Interviewer: The target is a DUF2384 domain-containing protein from Oxalobacteraceae, possibly just one domain of it: MTSATASKIPLPELESAIETLAIQVFKMVQESGNPAGFDASSWVRHWIHLPLPALGGKTPASYLSSSEGRRFISNVLAMTQSGAYA

The starting binder is a nanobody, numbered sequentially along its chain: DVQLVESGGGSVQAGGSLRLSCAASGRTQFILLMAWFRQAPGKEREFVVAIKRISGSTSYADSVKGRFTISVDNAKDTVYLQMNSLKPEDTAVYYCAAGLLLSVGEEWFQYWGLGTQVTVSS

Predicted complex (target, then binder):
Amino acid sequence: MTSATASKIPLPELESAIETLAIQVFKMVQESGNPAGFDASSWVRHWIHLPLPALGGKTPASYLSSSEGRRFISNVLAMTQSGAYA
Amino acid sequence: DVQLVESGGGSVQAGGSLRLSCAASGRTQFILLMAWFRQAPGKEREFVVAIKRISGSTSYADSVKGRFTISVDNAKDTVYLQMNSLKPEDTAVYYCAAGLLLSVGEEWFQYWGLGTQVTVSS
């Protein structure tokens, strides 16, 4: 066992989480208009590492190590899609 | 990695018009929502208007509907706020904000400009 395994998300689980979130955000963008040129996978990879004030300055990536955290982050995306201002 | 620079603020008499610009630079390809907020002296910062970059869909605060219009030029990564029929109560520092999410609560925006002053005298 490598010494880094306990502090990192296994690569296949991280890639699966990214793929799931990318499908979700692509639908969100598609429902909002023409998604031409929108790279959902690159968007997710960028977004998960940004501190988010609504999370108290934590990053989405910090939640992705557990199924509960991944579900929480998916709900965060869904909440913004449900029209917080419309 | 994103910078927002507002311009176009100034002083105008009630009934007048101003046009604000917000130029975004850096890693702007991931921004989905751009917005204007404002803060009057002694008051909390409040939402004015937002635009979804891809669809062009907009949302306005009730206090500015019919008087303010937001638009985006995605080729220039710039949003504009046309402010017509200005009132003294529109006096505030106007802040440009940008986010990767589609929520207009200020806690969802990752990037903010330094603001531009708008003063409307009666």
């Amino acid at each position: 066992m490598t010494s880094a395994t306990a502090s990192k998300i296994p690569l296949p689980e991280l890639e699966s989480a990214i793929e799931t979130l990318a499908i979700q955000v692509f639908k969100m963008v598609q429902e909002s208009g023409n998604p031409a040129g929108f790279d959902a996978s690159s968007w997710v990879r960028h977004w998960i590492h940004l501190p988010l004030p609504a999370l108290g300055g934590k990053t989405p990536a910090s939640y992705l190590s557990s199924s509960e955290g991944r579900r929480f982050i998916s709900n965060v995306l869904a909440m913004t899609q449900s029209g917080a201002y419309a | 990695d994103v910078q927002l620079v507002e311009s176009g603020g100034g002083s105008v008499q009630a009934g007048g018009s101003l046009r604000l610009s917000c130029a975004a630079s850096g890693r702007t390809q991931f921004i989905l929502l751009m917005a204007w907020f404002r803060q009057a002296p002694g008051k909390e910062r409040e939402f004015v208007v937002a635009i979804k970059r891809i669809s062009g869909s907009t949302s306005y605060a009730d206090s500015v509907k019919g008087r303010f219009t937001i638009s985006v030029d995605n080729a220039k990564d710039t949003v504009y706020l046309q402010m017509n029929s200005l009132k003294p109560e529109d006096t505030a520092v106007y802040y440009c904000a940008a986010g990767l999410l589609l929520s207009v609560g200020e806690e969802w925006f990752q990037y903010w400009g330094l603001g531009t002053q708008v003063t409307v005298s009666s």

Where do they meet?

Designer: The nanobody's CDR1 and CDR3 cover a largely hydrophobic surface around the target's W43, W47, L52 and T80, while CDR2 reaches its V29, S32 and Y85. All structures and binding outcomes here are computed, not measured.

Interviewer: Each variant is compared with the incumbent, the best design so far. After L100->P, does binding go down?

Designer: Yes, predicted binding falls sharply. L100 in CDR3 rests against the target's W43, W47 and L50, and with proline no reliable complex emerges. Proline probably removes packing and constrains the loop.

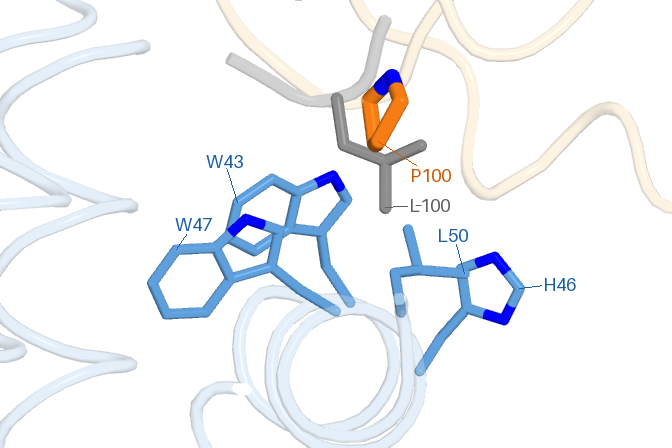
L100->P near the target's W43, H46, W47 and L50, with the old side chain gray, the new one orange and target residues blue. Each close-up shows one of several predicted models, with close polar atoms joined by dashes; the text counts only contacts that most of the models share.

Interviewer: What's the outcome of S57->V?

Designer: A predicted reduction. This CDR2 serine only grazes the target's Y85, and valine grazes Y85 and S32. Such faint contacts don't explain the loss.

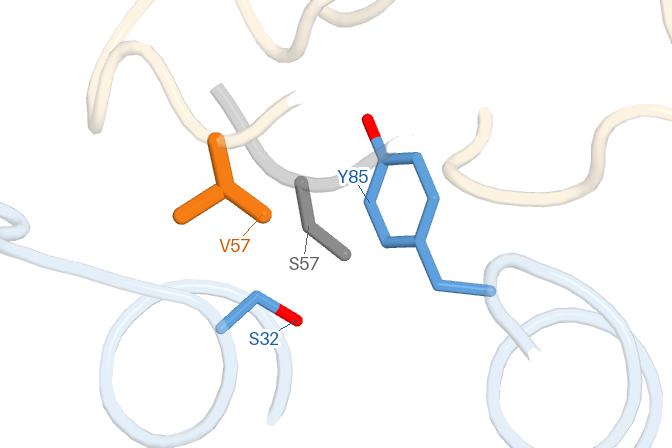
S57->V near the target's S32 and Y85.

Interviewer: Would Y111->L disrupt binding?

Designer: Yes, modelled binding weakens. Y111 in CDR3 brushes the target's H46 and L50, whereas leucine keeps no lasting contact. The binder's R27 also leaves H46, so the tyrosine may support its neighbours.

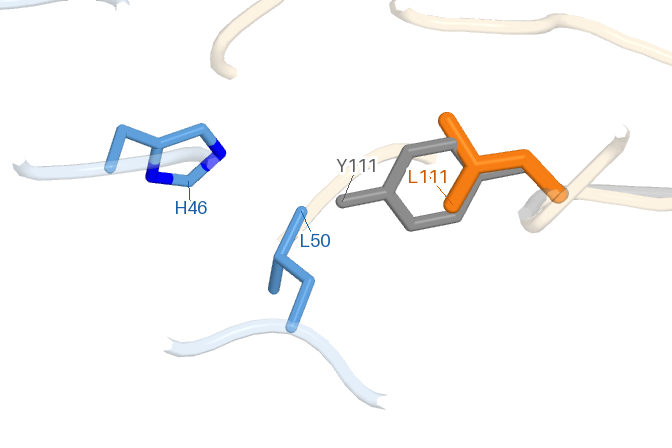
Y111->L near the target's H46 and L50.

Interviewer: Does L100->V lower binding?

Designer: Yes, steeply, in the prediction. Leucine's fit against the target's W43, W47 and L50 gives way to an uncertain placement of the whole binder. Valine is hydrophobic too, but perhaps too short.

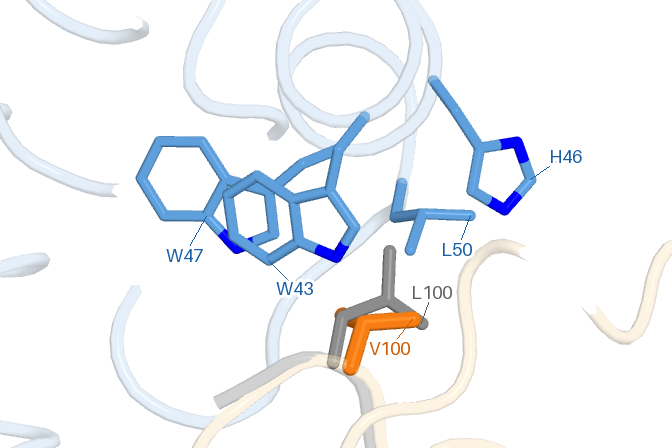
L100->V near the target's W43, H46, W47 and L50.

Interviewer: What comes of F30->T?

Designer: A large predicted reduction. F30 in CDR1 lies against the target's S42, W43 and H46, and its backbone hydrogen-bonds to W43. Threonine yields no dependable pose, presumably because it cannot replace the ring's broad surface.

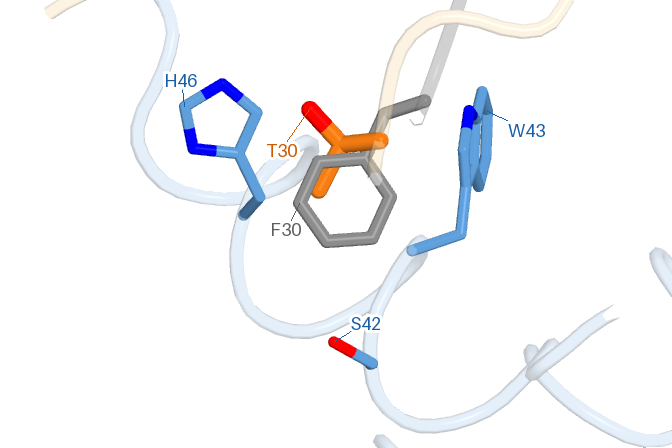
F30->T near the target's S42, W43 and H46.

Interviewer: Would L100->F + S103->A + F109->L, all in CDR3, hurt binding?

Designer: Yes, computed binding declines. F100 keeps leucine's partners, adding the target's H46 and a backbone hydrogen bond to W43. A103 touches the target's T80 as serine did, while L109 loses a faint contact with its P53. The binder's I54 gains the target's F38, but L101 and W108 both lose the target's L52. The larger ring may shift the loop, though no swap can be blamed alone.

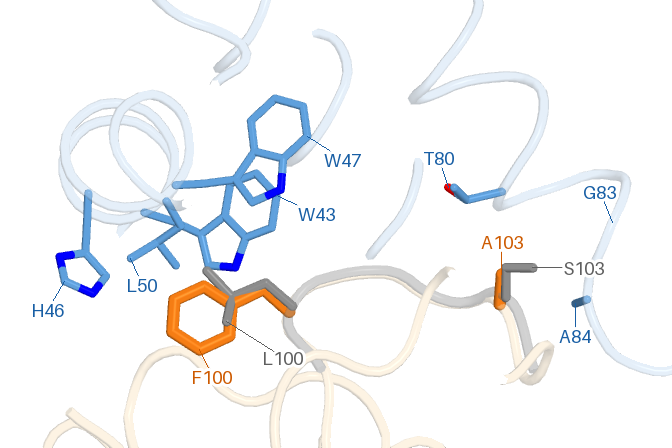
L100->F and S103->A near the target's W43, H46, W47, L50 and T80.

Interviewer: Does binding drop with S55->N?

Designer: No, it is predicted to rise. This CDR2 position keeps its hydrogen bond to the backbone of the target's S32, and asparagine also nestles against that residue, as the binder's I54 now does. A longer polar side chain seems to add contact without sacrificing the bond. This becomes the incumbent.

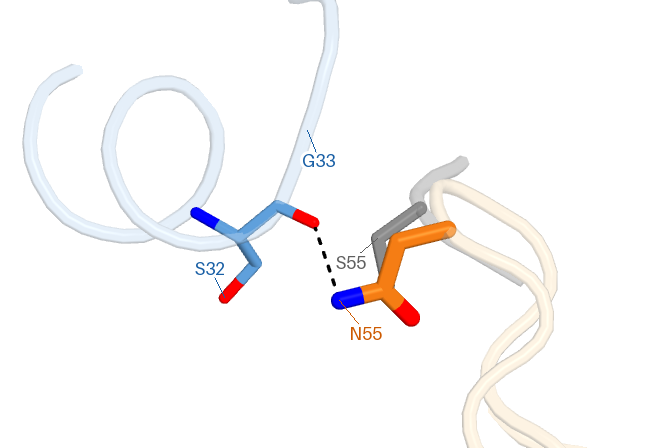
S55->N near the target's S32 and G33.

Interviewer: What's the result of L100->P + L101->I + E107->G?

Designer: A severe predicted loss, with no trustworthy complex. In CDR3, L100 and L101 share the target's W43 and W47, while E107 touches its P53 and A54 and bonds to A54 backbone to backbone. Proline was already damaging alone, so the other swaps can't be judged.

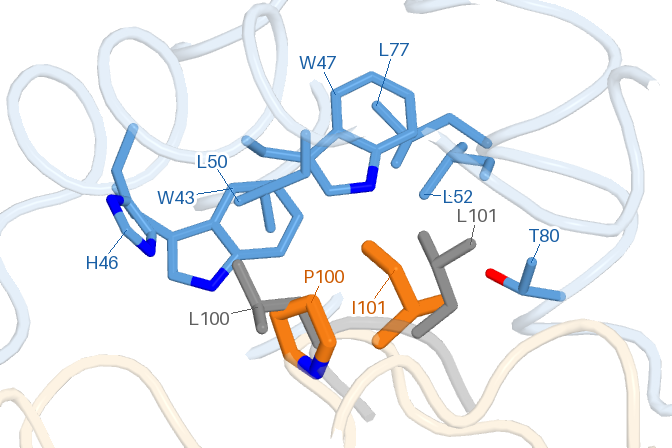
L101->I and L100->P near the target's W43, W47, L50, L52 and T80.

Interviewer: Would E107->D + W108->M + F109->S interfere with binding?

Designer: Yes, predicted binding suffers badly, and the pose becomes unreliable. In the incumbent's CDR3, W108 spans the target's L52, A54, V76 and T80, with E107 and, faintly, F109 beside its P53. Shrinking all three may strip too much surface, but their shares can't be separated.

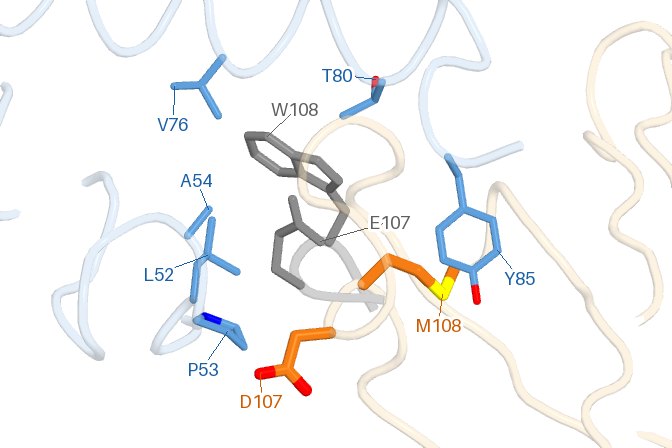
W108->M and E107->D near the target's L52, P53, A54, V76 and T80.

Interviewer: After F30->Y, is binding lower?

Designer: No, it stays about level in the prediction. Tyrosine retains phenylalanine's contacts and adds a hydrogen bond to the target's S42, which may merely replace one to water. The incumbent keeps F30.

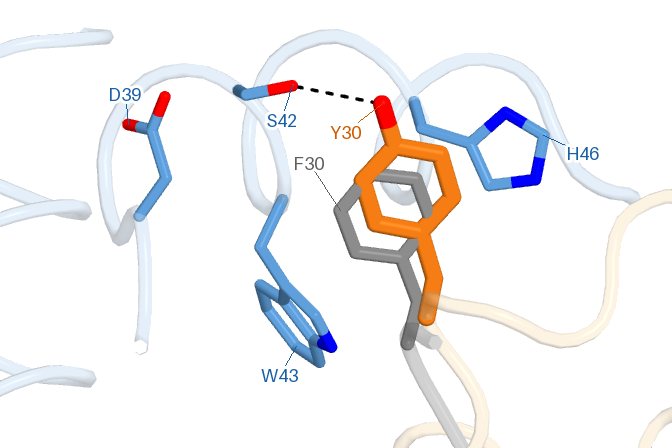
F30->Y near the target's D39, S42, W43 and H46.

Interviewer: What does T58->S do?

Designer: No meaningful shift is predicted. Threonine in CDR2 skims the target's Y85, and serine has no persistent contact. The methyl group seems dispensable, but the incumbent stands.

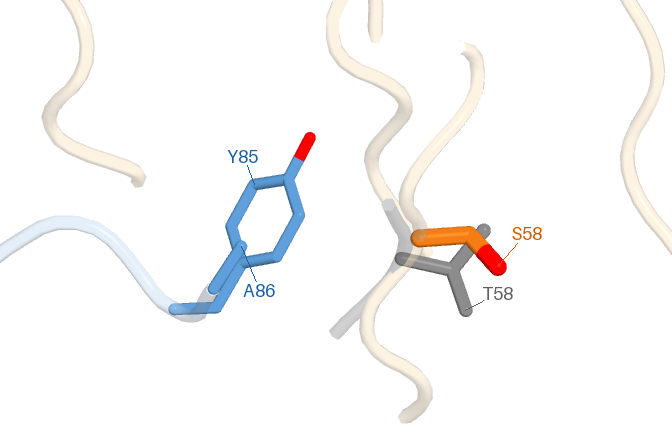
T58->S near the target's Y85 and A86.

Interviewer: Would I54->M disturb binding?

Designer: No, modelled binding looks much the same. Isoleucine in CDR2 touches the target's V29 and S32, and methionine just V29. Trading one hydrophobic side chain for another apparently offers little here, so the swap isn't kept.

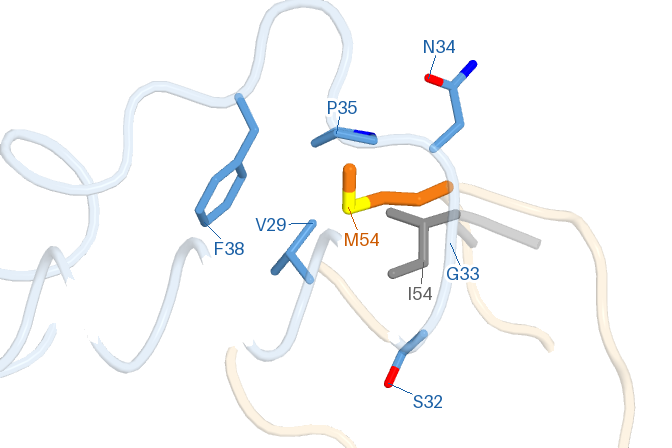
I54->M near the target's V29, S32 and F38.

Interviewer: Does binding fall with I54->R?

Designer: No, it is predicted to go up. Arginine exchanges the target's V29 and S32 for N34 and F38, and hydrogen-bonds to the backbone of N34 and A36. Its long reach and hydrogen-bond donors likely suit that loop's carbonyls. Although the binder's N55 loses its packing against S32, this is the new incumbent.

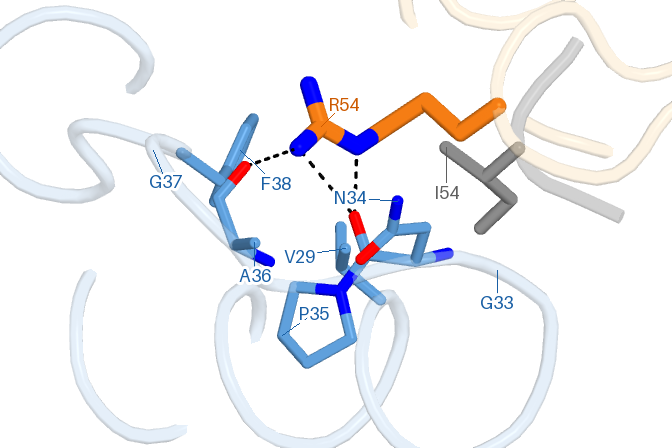
I54->R near the target's V29, N34, A36 and F38.

Interviewer: What's the effect of F30->M?

Designer: A large predicted reduction. Phenylalanine's seat on the target's S42, W43 and H46 is replaced by no convincing pose. With tyrosine tolerated and threonine not, this suggests a need for a flat aromatic ring.

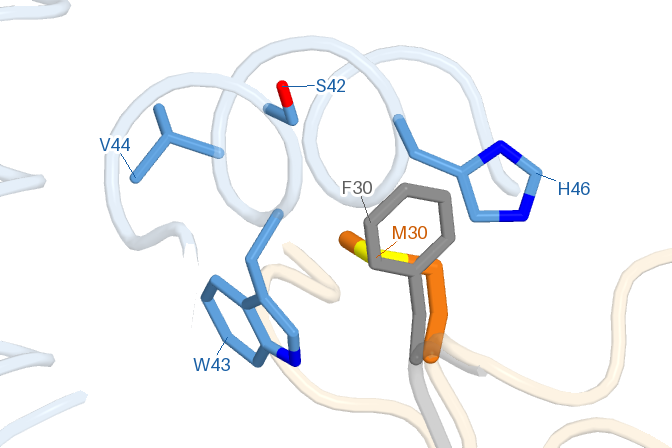
F30->M, laid onto the earlier design's pose, near the target's S42, W43 and H46.

Interviewer: Would L102->F + S103->N + W108->F weaken binding?

Designer: No, these CDR3 swaps enhance predicted binding. L102 by now touches the target's Q81, whereas F102 reaches its M28 and S32. Position 103 moves from the target's T80 to Q81, and F108 keeps the target's A54 and picks up M79, giving up L52, V76 and T80.

Elsewhere, the binder's N55 packs against the target's S32 again, L101 trades the target's T80 for L77, and Q110 leaves its L50. The loop seems to resettle around differently sized rings. No swap earns the credit alone, and all three enter the incumbent.

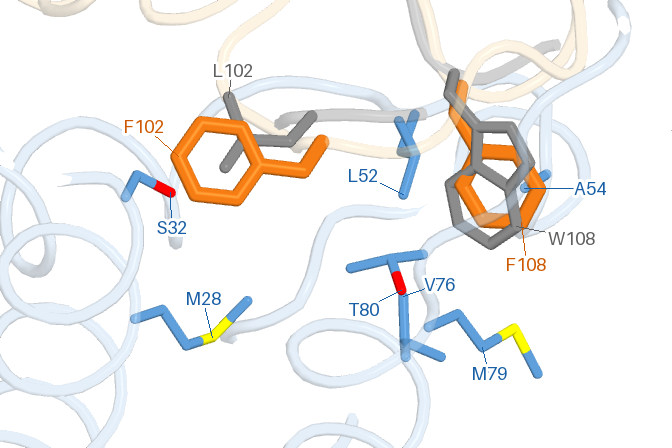
W108->F and L102->F near the target's M28, S32, A54, M79 and T80.

Interviewer: With R54->Y + N103->K + F108->M, does binding go down?

Designer: Yes, predicted binding plunges, leaving no credible complex. Tyrosine cannot reproduce arginine's bonds to the target's N34 and A36 backbone, lysine puts a charge where asparagine met its Q81, and methionine removes the ring from its A54 and M79. Any of these could contribute.

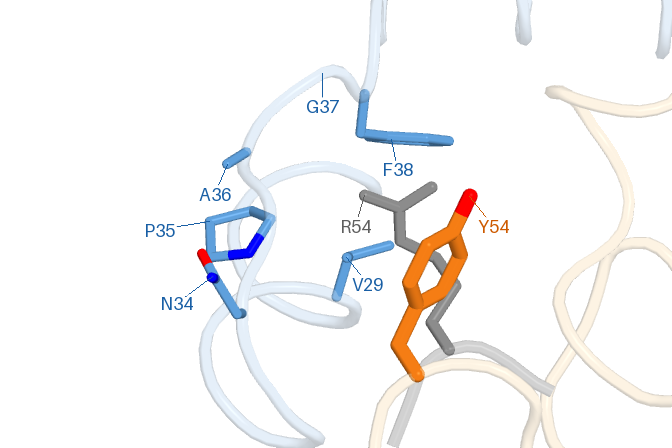
R54->Y near the target's V29, N34, A36 and F38.

Interviewer: Which design comes out best overall?

Designer: The one carrying I54->R + S55->N + L102->F + S103->N + W108->F. Its modelled interface is confident, and its predicted binding is far better than the starting design's.

Its sequence is: DVQLVESGGGSVQAGGSLRLSCAASGRTQFILLMAWFRQAPGKEREFVVAIKRRNGSTSYADSVKGRFTISVDNAKDTVYLQMNSLKPEDTAVYYCAAGLLFNVGEEFFQYWGLGTQVTVSS

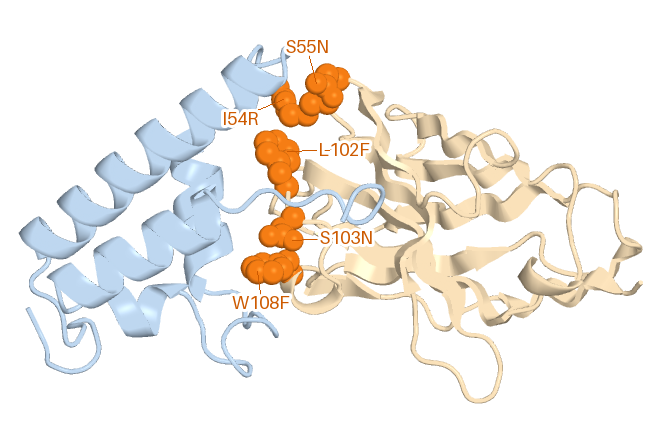
The final complex, with the target pale blue, the binder pale orange and side chains that differ from the start as orange spheres.

Interviewer: What does this target want from a binder?

Designer: The predictions favor an aromatic ring at binder position 30 and leucine at 100, both against the target's W43, with the binder's L101 alongside on W43 and W47. In CDR2, they favor arginine at 54 and asparagine at 55, hydrogen-bonding to the target's backbone at S32, N34 and A36. In CDR3, F102, N103 and F108 are favored as a set, while the binder's V104 and E107 make backbone bonds to the target's Q81 and A54.

They argue against proline or valine at binder position 100, threonine or methionine at 30, and shrinking 107 through 109 together. Even lightly engaged binder positions deserve care, since valine at 57 and leucine at 111 both lower predicted binding.